The target is a DUF4303 domain-containing protein from Corynebacterium.

Target sequence: MQKPFEDLSREFAASIAEVVDAHAGTFDGQKVTGLALCPADDHLVPYLGVVFAGDTDDPDAPIEEVYGQWSPEESGEEISNERLDAASNSTNDLASAWPEEGWASFGPLLRQALVEALGAPAVREALTRNGWDSFLYLFLAGEGVVDGESLPVLNPGRQADPDYRALERLTGV

Starting minibinder sequence: SEELEELVEELVEEKPPSFKEKAEEYAEEKAEEEGDEEALAAYFQYLIFYFSFYYPYEFQEVLEELQ

Predicted structure:
């Protein structure tokens, strides 16, 4: 991964970990079951969304409903802080400076950087110390699906969990 | 490249209108800040970056076509 994207990934990992810590106890009445990078309809960088177990009006709703609820109008709980905003600004600065001959590579490189950030030790440690037994995923807004390529990398050893299987059903298979 | 820009713009016509409308909004902001040449570049930059991020499987097909 190119150095600007390595630096960006570290900025995102550190800021996501801080956001998780800052929200420790904010959701005590709810069980956090997912942490997603979600589409931003007017920004290049996806925002960070929190998924709560059973967050539906219908008790008979399929498990995957809470994980696939991302849209411009009906998103789950978005969380952020000044550092995460700064990482987003750094992404915009990198995009603005990115040379035209490299335009085809920018999106794939950004996706890789965000996946690495979400799965970084700092984020995983923050989730553990806050008791967030969360599944990590990237939501591909244009495809309307969970990113299937990164799902197993972000959630190693969890393939038998019903929530993981729900996320797999959302990968467009 | 001009070939990439043309292919992506053609594919965006098949997407929800809001996608192209946002590219136009971004370009208008750039025109106000920097001028019309920068706005045109910003328009195609938006289309390519967001398309490659939000439609990665379809974007891979575009890259293969340019081969």
């Amino acid at each position: 991964m190119q150095k600007p994207f390595e630096d960006l990934s570290r900025e995102f990992a550190a800021s996501i970990a801080e956001v998780v810590d800052a929200h420790a106890g904010t959701f005590d009445g709810q069980k956090v079951t997912g942490l997603a990078l979600c589409p931003a309809d007017d920004h290049l960088v996806p925002y960070l969304g929190v998924v709560f177990a059973g967050d539906t009006d219908d008790p008979d709703a399929p498990i995957e409903e809470v994980y696939g609820q991302w849209s411009p109008e009906e998103s789950g709980e978005e969380i952020s802080n000044e550092r995460l905003d700064a990482a987003s600004n750094s992404t915009n600065d990198l995009a603005s400076a990115w040379p035209e001959e490299g335009w085809a590579s920018f999106g794939p490189l950004l996706r890789q950087a965000l996946v690495e950030a979400l799965g970084a030790p700092a984020v995983r440690e923050a989730l553990t110390r806050n008791g967030w037994d969360s599944f990590l995923y990237l939501f591909l807004a244009g495809e309307g699906v969970v990113d299937g390529e990164s799902l197993p990398v972000l959630n190693p050893g969890r393939q038998a969990d019903p929530d993981y299987r729900a996320l797999e059903r959302l990968t467009g298979v | 490249s001009e070939e990439l820009e043309e292919l992506v713009e053609e594919l965006v016509e098949e997407k929800p209108p809001s996608f192209k409308e946002k590219a136009e909004e971004y370009a208008e902001e750039k025109a106000e800040e920097e001028g019309d040449e920068e706005a045109l570049a910003a328009y195609f930059q938006y289309l390519i970056f967001y398309f490659s991020f939000y439609y990665p499987y379809e974007f891979q097909e575009v890259l293969e076509e340019l081969q």

The structures and binding effects described here, however plausible, are predictions and have not been measured.

The first variant is Tyr57Glu, in helix 4 of the binder, where the tyrosine only grazes the target's Leu140, Glu143, Asp147 and Gly148. Following Tyr57Glu, the binder is predicted to bind the target more strongly, and this variant becomes the incumbent, the design on which further mutations are made. The new glutamate lies near the target's Glu149, a pairing of like charges that would normally be unfavorable. Binder Tyr54 gains contact with target Leu140 but loses a hydrogen bond to the backbone of target Ala40. These contacts do not readily explain the gain.

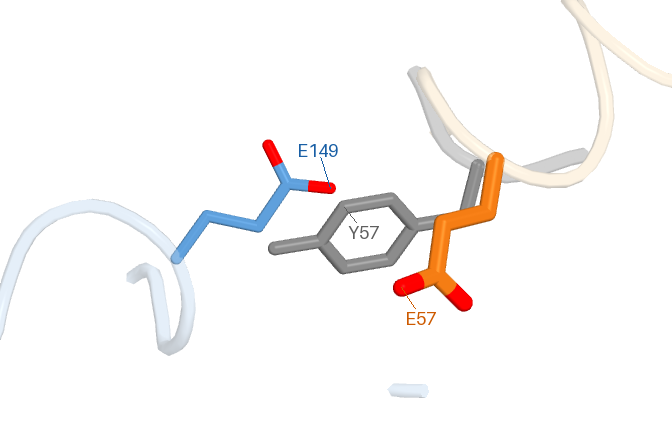
Tyr57Glu beside target Glu149, with the old binder overlaid on the new pose, the old side chain in gray, the new one in orange and the target in blue. Each close-up shows one of several predicted models, with close polar atoms joined by dashes; only those that persist from model to model count as bonds in the text.

Gln45Lys changes a helix 3 residue that hydrogen-bonds to the backbone of target Ala95 and rests against target Trp103. The Gln45Lys variant is expected to bind about as strongly as the incumbent, which stays. Lysine keeps both contacts and adds hydrogen bonds to the target backbone at Ser96 and Trp98. Either long, polar side chain seems to serve, and the extra bonds may only repay the cost of taking a charge partly out of water.

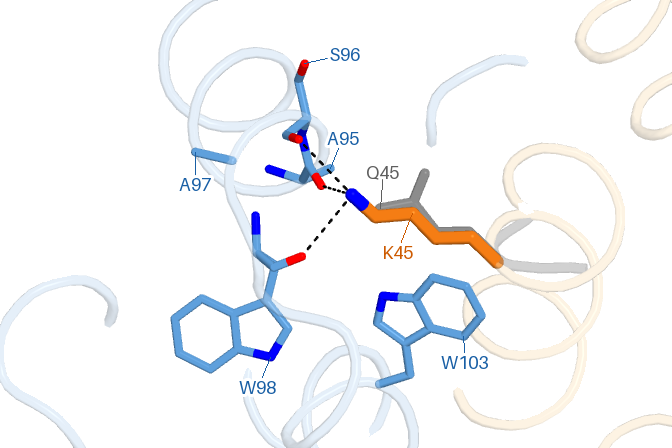
Gln45Lys with target Ala95, Ser96, Trp98 and Trp103.

Ile48Val/Phe49Leu alters two neighbors in helix 3. Both touch the target's Trp103, and Phe49 also meets its Ala95, Trp98 and Phe106. The pair, applied to the incumbent, yields a looser binder in the prediction and is dropped. Val48 still reaches Trp103, while Leu49 keeps three partners and loses Trp98. Smaller side chains probably fill this aromatic patch less well, though the effects of the two mutations cannot be separated.

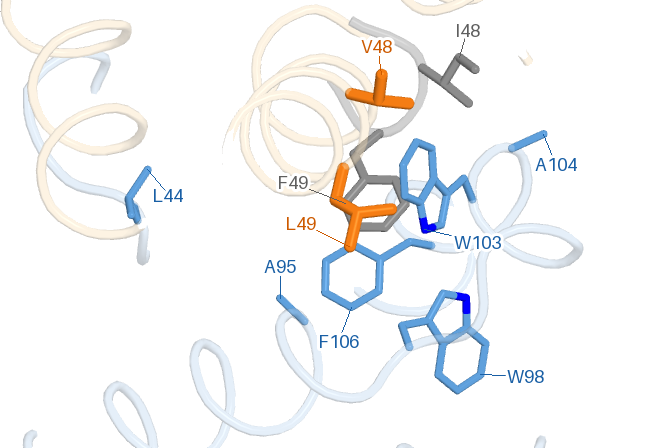
Ile48Val/Phe49Leu with target Ala95, Trp98, Trp103 and Phe106.

Glu29Ile/Gln45Ala replaces a helix 2 glutamate that has no lasting target contact, along with the glutamine that meets target Ala95 and Trp103. Predicted verdict: a large loss. The variant cannot be placed reliably on the target, so its contacts are unknown. Alanine cannot make the side-chain hydrogen bond that glutamine and lysine both offer, which is a plausible cause, but the isoleucine may also contribute.

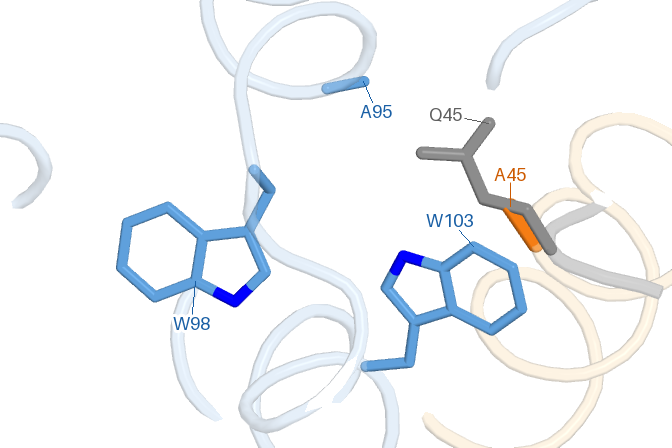
Gln45Ala, overlaid on the earlier design's pose, near target Ala95, Trp98 and Trp103.

Leu4Ala/Phe44Val shortens two residues at the margin of the interface: Leu4 in helix 1 brushes target Ala104, and Phe44 in helix 3 brushes target Trp103. Following these mutations, the binder is modelled as binding more weakly. Both new side chains nevertheless touch Trp103, and binder Ser1 and Ser52 gain hydrogen bonds to the target. The cost may lie inside the binder, where the larger hydrophobic residues could help hold the helices together.

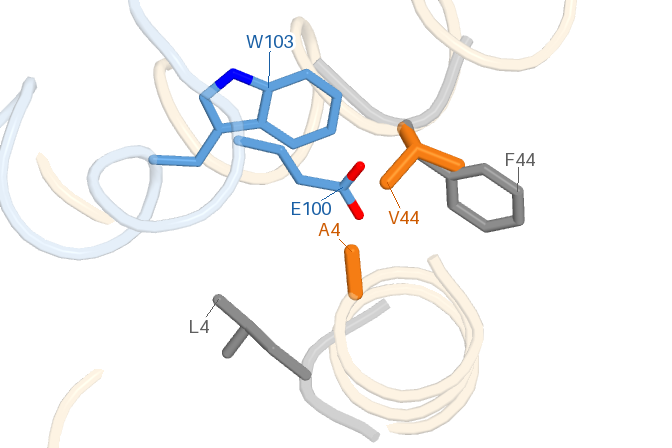
Leu4Ala/Phe44Val with target Glu100 and Trp103, the old binder overlaid on the new pose.

Ile48Leu moves the branch point of the helix 3 side chain that leans on target Trp103. The Ile48Leu variant is predicted to bind about as strongly as the incumbent and is not kept. Leucine holds the same contact, so a similarly sized aliphatic residue appears to do the same job. New hydrogen bonds from binder Ser18 to target Glu143 and from binder Tyr26 to target His43 bring no evident benefit.

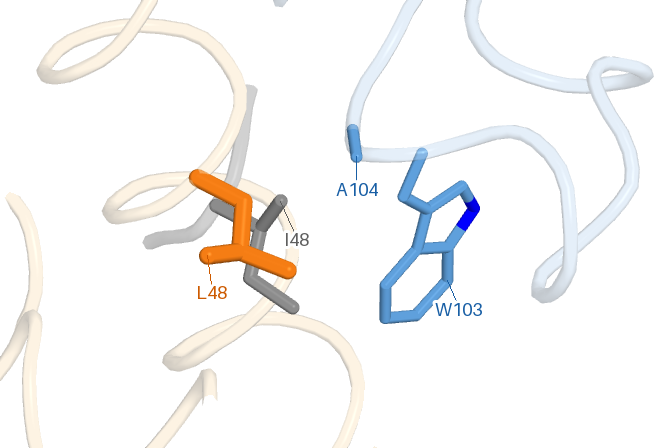
Ile48Leu next to target Trp103 and Ala104.

Ile48Glu/Leu63Ile changes that same partner of target Trp103, plus a helix 4 leucine that lightly touches target Ala104. Applied to the incumbent, these mutations yield what is computed to be a far looser binder. No dependable bound arrangement emerges. A carboxylate is probably a poor substitute for a hydrophobic group against the tryptophan ring, although Leu63Ile is not tested separately.

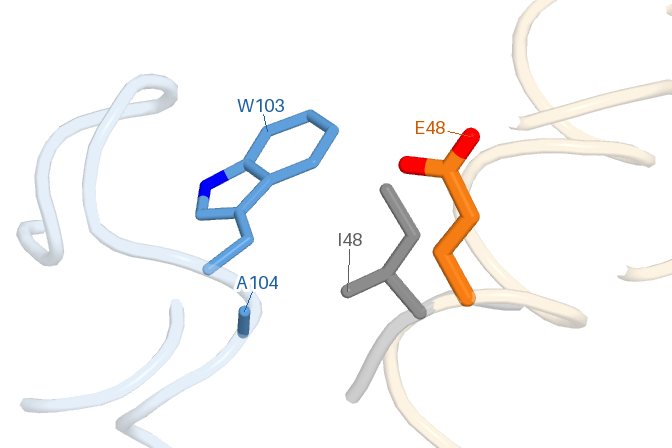
Ile48Glu with target Trp103 and Ala104.

Ile48Trp/Phe53Val enlarges the residue on target Trp103 and shrinks another in helix 3, Phe53, which sits among the target's Pro39, Leu44, Gly107, Leu110, Arg111 and Leu114. Computed verdict: a large loss. The binder's position on the target becomes uncertain. Valine would likely leave the mostly hydrophobic pocket underfilled, and tryptophan may crowd Trp103; either could be enough.

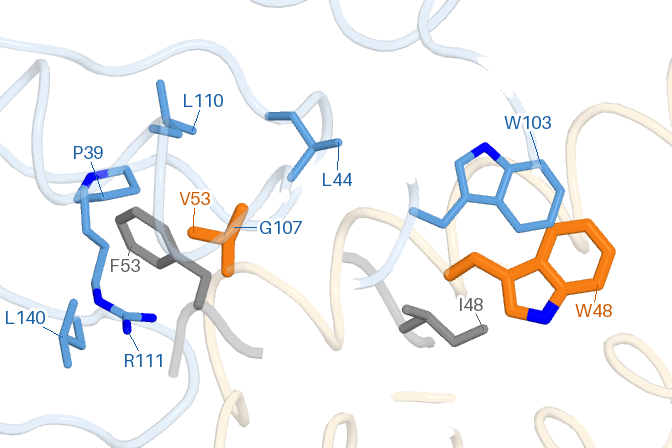
Ile48Trp/Phe53Val among target Pro39, Leu44, Trp103, Leu110 and Arg111.

Glu5Thr/Ser52Met removes a helix 1 charge lying near the target's like-charged Glu100 and lengthens a helix 3 serine that skims target Gly107 and Pro108. Following Glu5Thr/Ser52Met, the binder is expected to bind far more weakly. There is no trustworthy model of the complex to inspect. Easing a repulsion would ordinarily help, which suggests that methionine lacks room against the target helix, but the pair does not prove it.

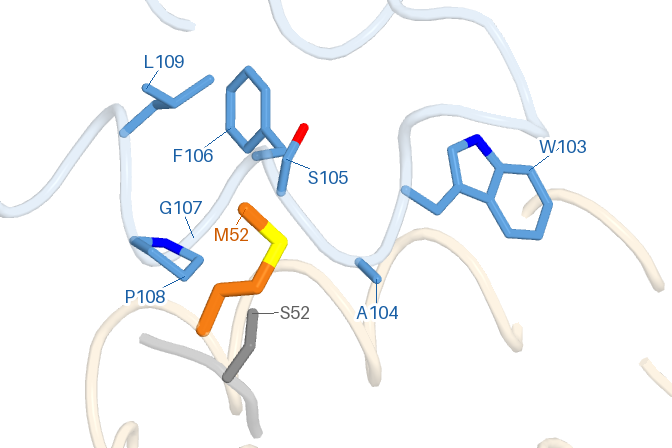
Ser52Met, overlaid on the earlier design's pose, facing the target stretch from Trp103 to Leu109.

Gln45Lys/Tyr54Arg revisits the glutamine beside target Ala95 and Trp103 and replaces a tyrosine at the end of helix 3 that contacts target Leu44, Leu140 and Gly142. This variant is predicted to bind more strongly, and both mutations join Tyr57Glu in the incumbent. Arg54 forms a salt bridge with target Glu143, lies against target Val145 and hydrogen-bonds to the backbone of target Thr171. Lys45 bonds to the target backbone at Ala95 and Ser96. Since Gln45Lys alone is neutral, the arginine probably supplies the gain, bringing a long, positive side chain to an acidic part of the target.

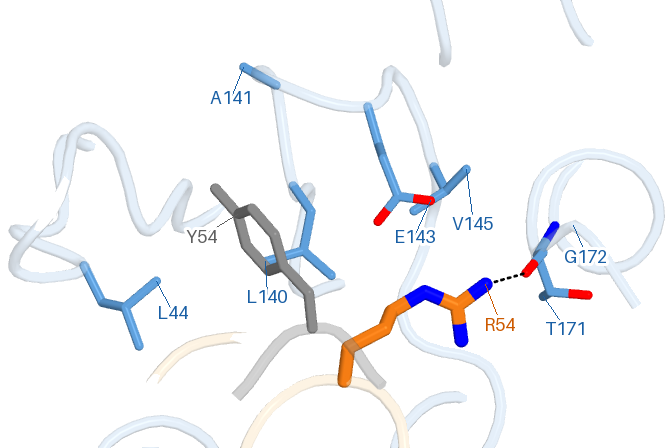
Tyr54Arg with target Leu140, Glu143, Val145 and Thr171.

Lys22Ala trims a helix 2 lysine that has no consistent target contact in the incumbent. The mutation, applied to this binder, yields a looser predicted complex and is set aside. Ala22 touches target Gly142, and binder Ser18 and Phe19 pick up target Glu143, but binder Arg54 and Glu57 slip off target Val145 and Glu149, respectively. The lysine may offer a longer-range attraction to the acidic loops nearby.

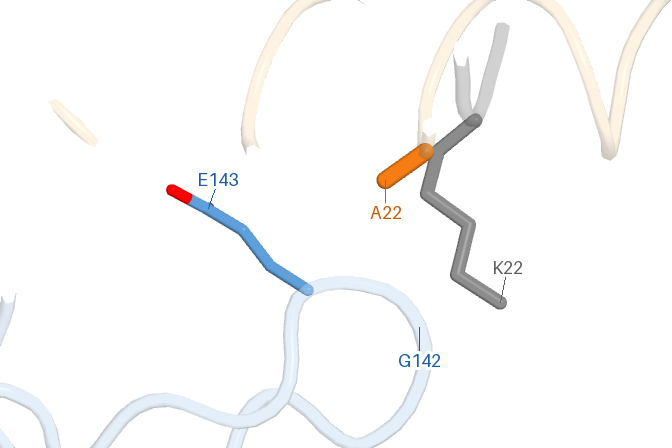
Lys22Ala near target Gly142 and Glu143, the old binder overlaid on the new pose.

Phe49Ile replaces the helix 3 ring that nestles among target Ala95, Trp98, Trp103 and Phe106. Verdict from the prediction: a large loss. Of those partners, isoleucine keeps only Phe106, and binder Tyr50, Arg54 and Glu57 each lose a contact too. Together with the earlier variant containing Phe49Leu, this suggests that the patch needs the reach and flat face of an aromatic ring.

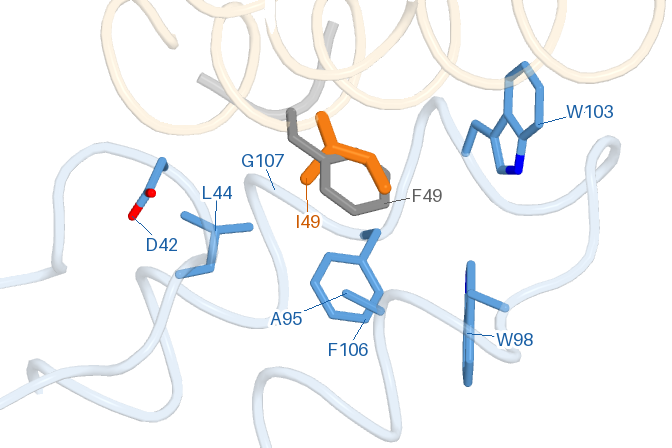
Phe49Ile among target Ala95, Trp98, Trp103 and Phe106.

Ile48Leu/Ser52Trp alters the isoleucine on target Trp103 and the serine that now sits against target Pro108. Following these mutations, the binder is computed to bind far more weakly. It finds no convincing placement on the target. Ile48Leu is tolerated in the previous incumbent, so the tryptophan is the likelier cause, presumably too bulky for a spot where two helices pass closely.

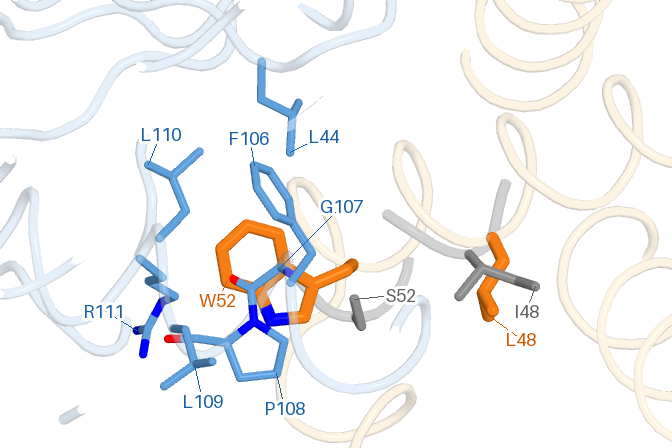
Ile48Leu/Ser52Trp, overlaid on the earlier design's pose, with target Leu44 and the stretch from Phe106 to Arg111.

Ser52His changes only the serine facing target Pro108. The Ser52His variant is expected to bind far less strongly. Its bound position is again unresolved, and this time a single mutation is responsible. Methionine, tryptophan and histidine differ in chemistry but are all larger than serine, so lack of space is the simplest reading of the variants at this position.

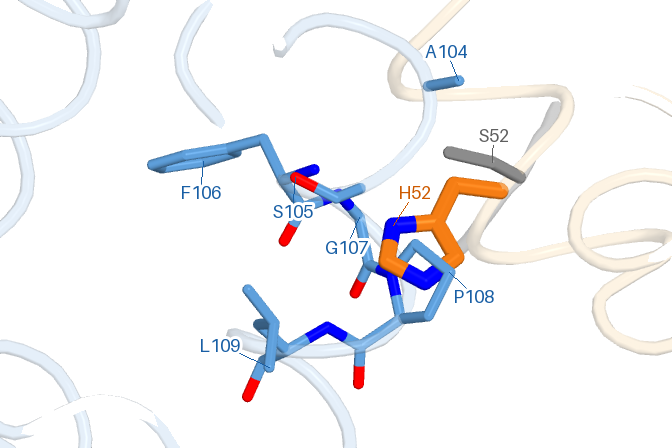
Ser52His, overlaid on the earlier design's pose, near target Gly107 and Pro108.

Phe44Tyr adds a hydroxyl to the helix 3 ring at the edge of target Trp103. Applied to this binder, it yields a design predicted to be about equivalent to the incumbent, which is retained. Tyrosine makes the same glancing contact, with a few shifts elsewhere in the interface. Keeping the ring probably preserves whatever support phenylalanine gives, while the hydroxyl finds no partner on the target.

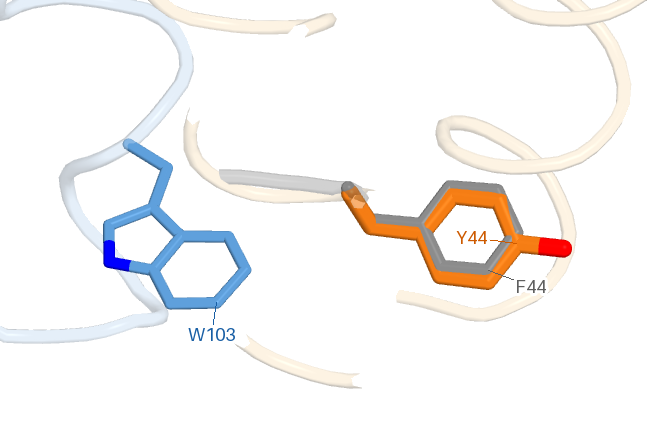
Phe44Tyr beside target Trp103.

Ala41Asp/Ile48Met changes two helix 3 residues by target Trp103, which the alanine just reaches and the isoleucine rests on. Modelled verdict: a large loss. Met48 still meets Trp103, Asp41 has no stable target contact, and binder Tyr50 and Phe53 lose target Leu44 as binder Phe49 gains it. The helix appears to sit differently. Aspartate is less favorable in a helix than alanine and methionine is more flexible than isoleucine, so either could be at fault.

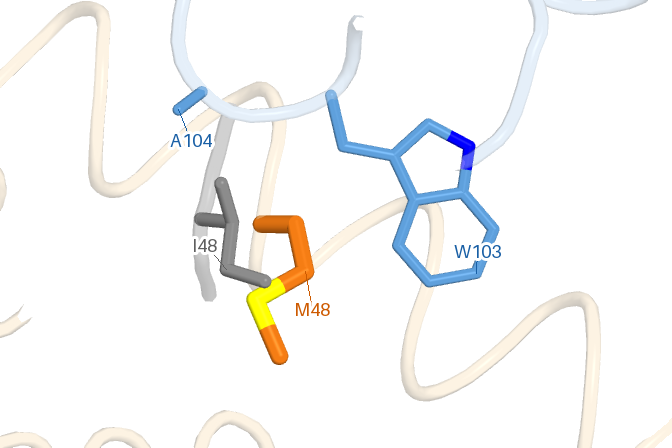
Ile48Met with target Trp103 and Ala104.

Phe19Leu replaces a helix 2 phenylalanine that makes no sustained contact with the target. Following Phe19Leu, the binder is predicted to bind more strongly, and the variant becomes the incumbent. Leucine makes no sustained contact either, and no other contacts change, so the interface does not explain the gain. A better fit within the binder itself is one possibility.

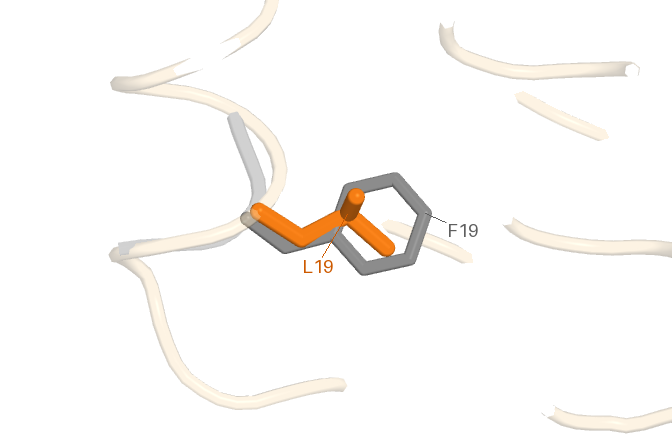
Phe19Leu, with no target residue near enough to be drawn.

Ala41Arg puts a long, positive side chain in place of the alanine at the fringe of target Trp103. The Ala41Arg variant is computed to bind far less strongly. That is despite a new salt bridge from Arg41 to target Glu100. Binder Tyr26 loses target Asp41, and binder Tyr50 loses target Leu140. Both charges at binder position 41 accompany large losses, which suggests that a small, neutral residue lets helix 3 seat better.

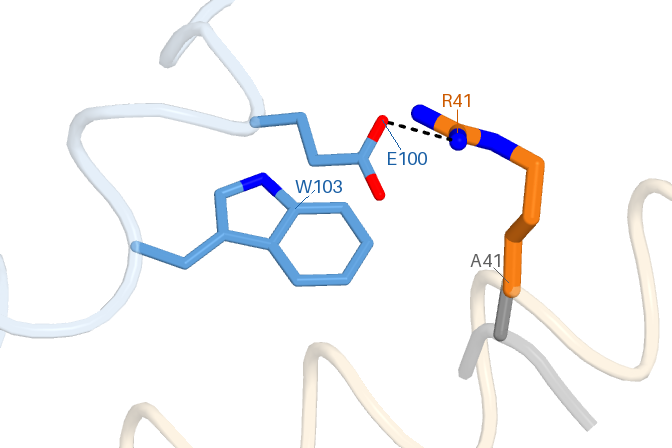
Ala41Arg with target Glu100 and Trp103.

Lys22Ala is made on the incumbent carrying Leu19, where the helix 2 lysine still lacks a regular target partner. Applied to this binder, it again yields a looser binder by prediction. Ala22 now touches target Asp42, but binder Tyr26 and Tyr46 lose their contacts with that loop, and binder Glu25 comes close to the like-charged Asp42. The contacts differ between the two Lys22Ala variants, so the missing positive charge is a plausible common cause.

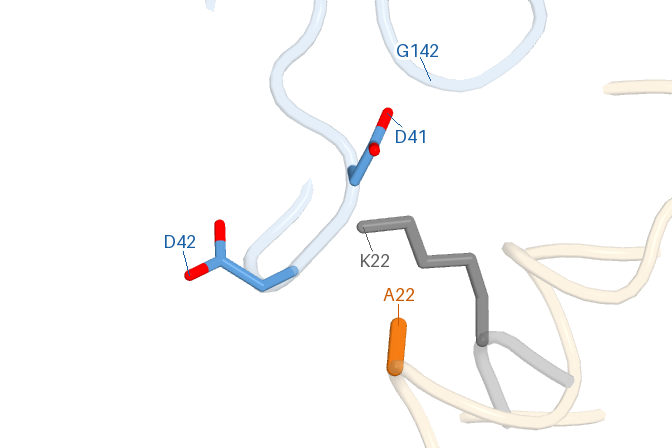
Lys22Ala with target Asp41, Asp42 and Gly142.

The best design overall is Phe19Leu/Gln45Lys/Tyr54Arg/Tyr57Glu. It is predicted to bind far more strongly than the starting design, and its interface is modelled with confidence.

Final sequence: SEELEELVEELVEEKPPSLKEKAEEYAEEKAEEEGDEEALAAYFKYLIFYFSFRYPEEFQEVLEELQ

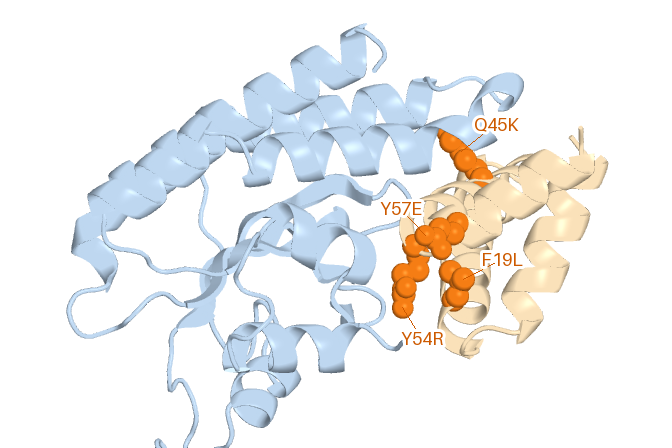
The whole final complex, with the target in pale blue, the binder in pale orange and the side chains that differ from the start as orange spheres.

Against this target, the predictions favor an interface carried by binder helix 3. They favor an aromatic ring at position 49, against the target's Trp98, Trp103 and Phe106, and isoleucine or leucine at 48, on its Trp103. Phenylalanine at 53 fills the pocket around target Leu44, Leu110 and Leu114, though it is only ever changed as part of a pair. Position 45 suits glutamine or lysine, which can donate a hydrogen bond to the backbone of target Ala95, and position 54 suits arginine, paired with target Glu143. Outside that helix, the predictions prefer binder Leu19, Lys22 and Glu57, for reasons the contacts leave open.

They disfavor enlarging binder Ser52, putting a charge at position 41, swapping the ring at 49 for an aliphatic side chain, and cutting Lys22 to alanine. On the weaker evidence of paired mutations, they also disfavor alanine at 45, charged or bulky residues at 48, and shrinking Leu4 and Phe44 together. An added hydrogen bond or salt bridge does not by itself make a better predicted binder.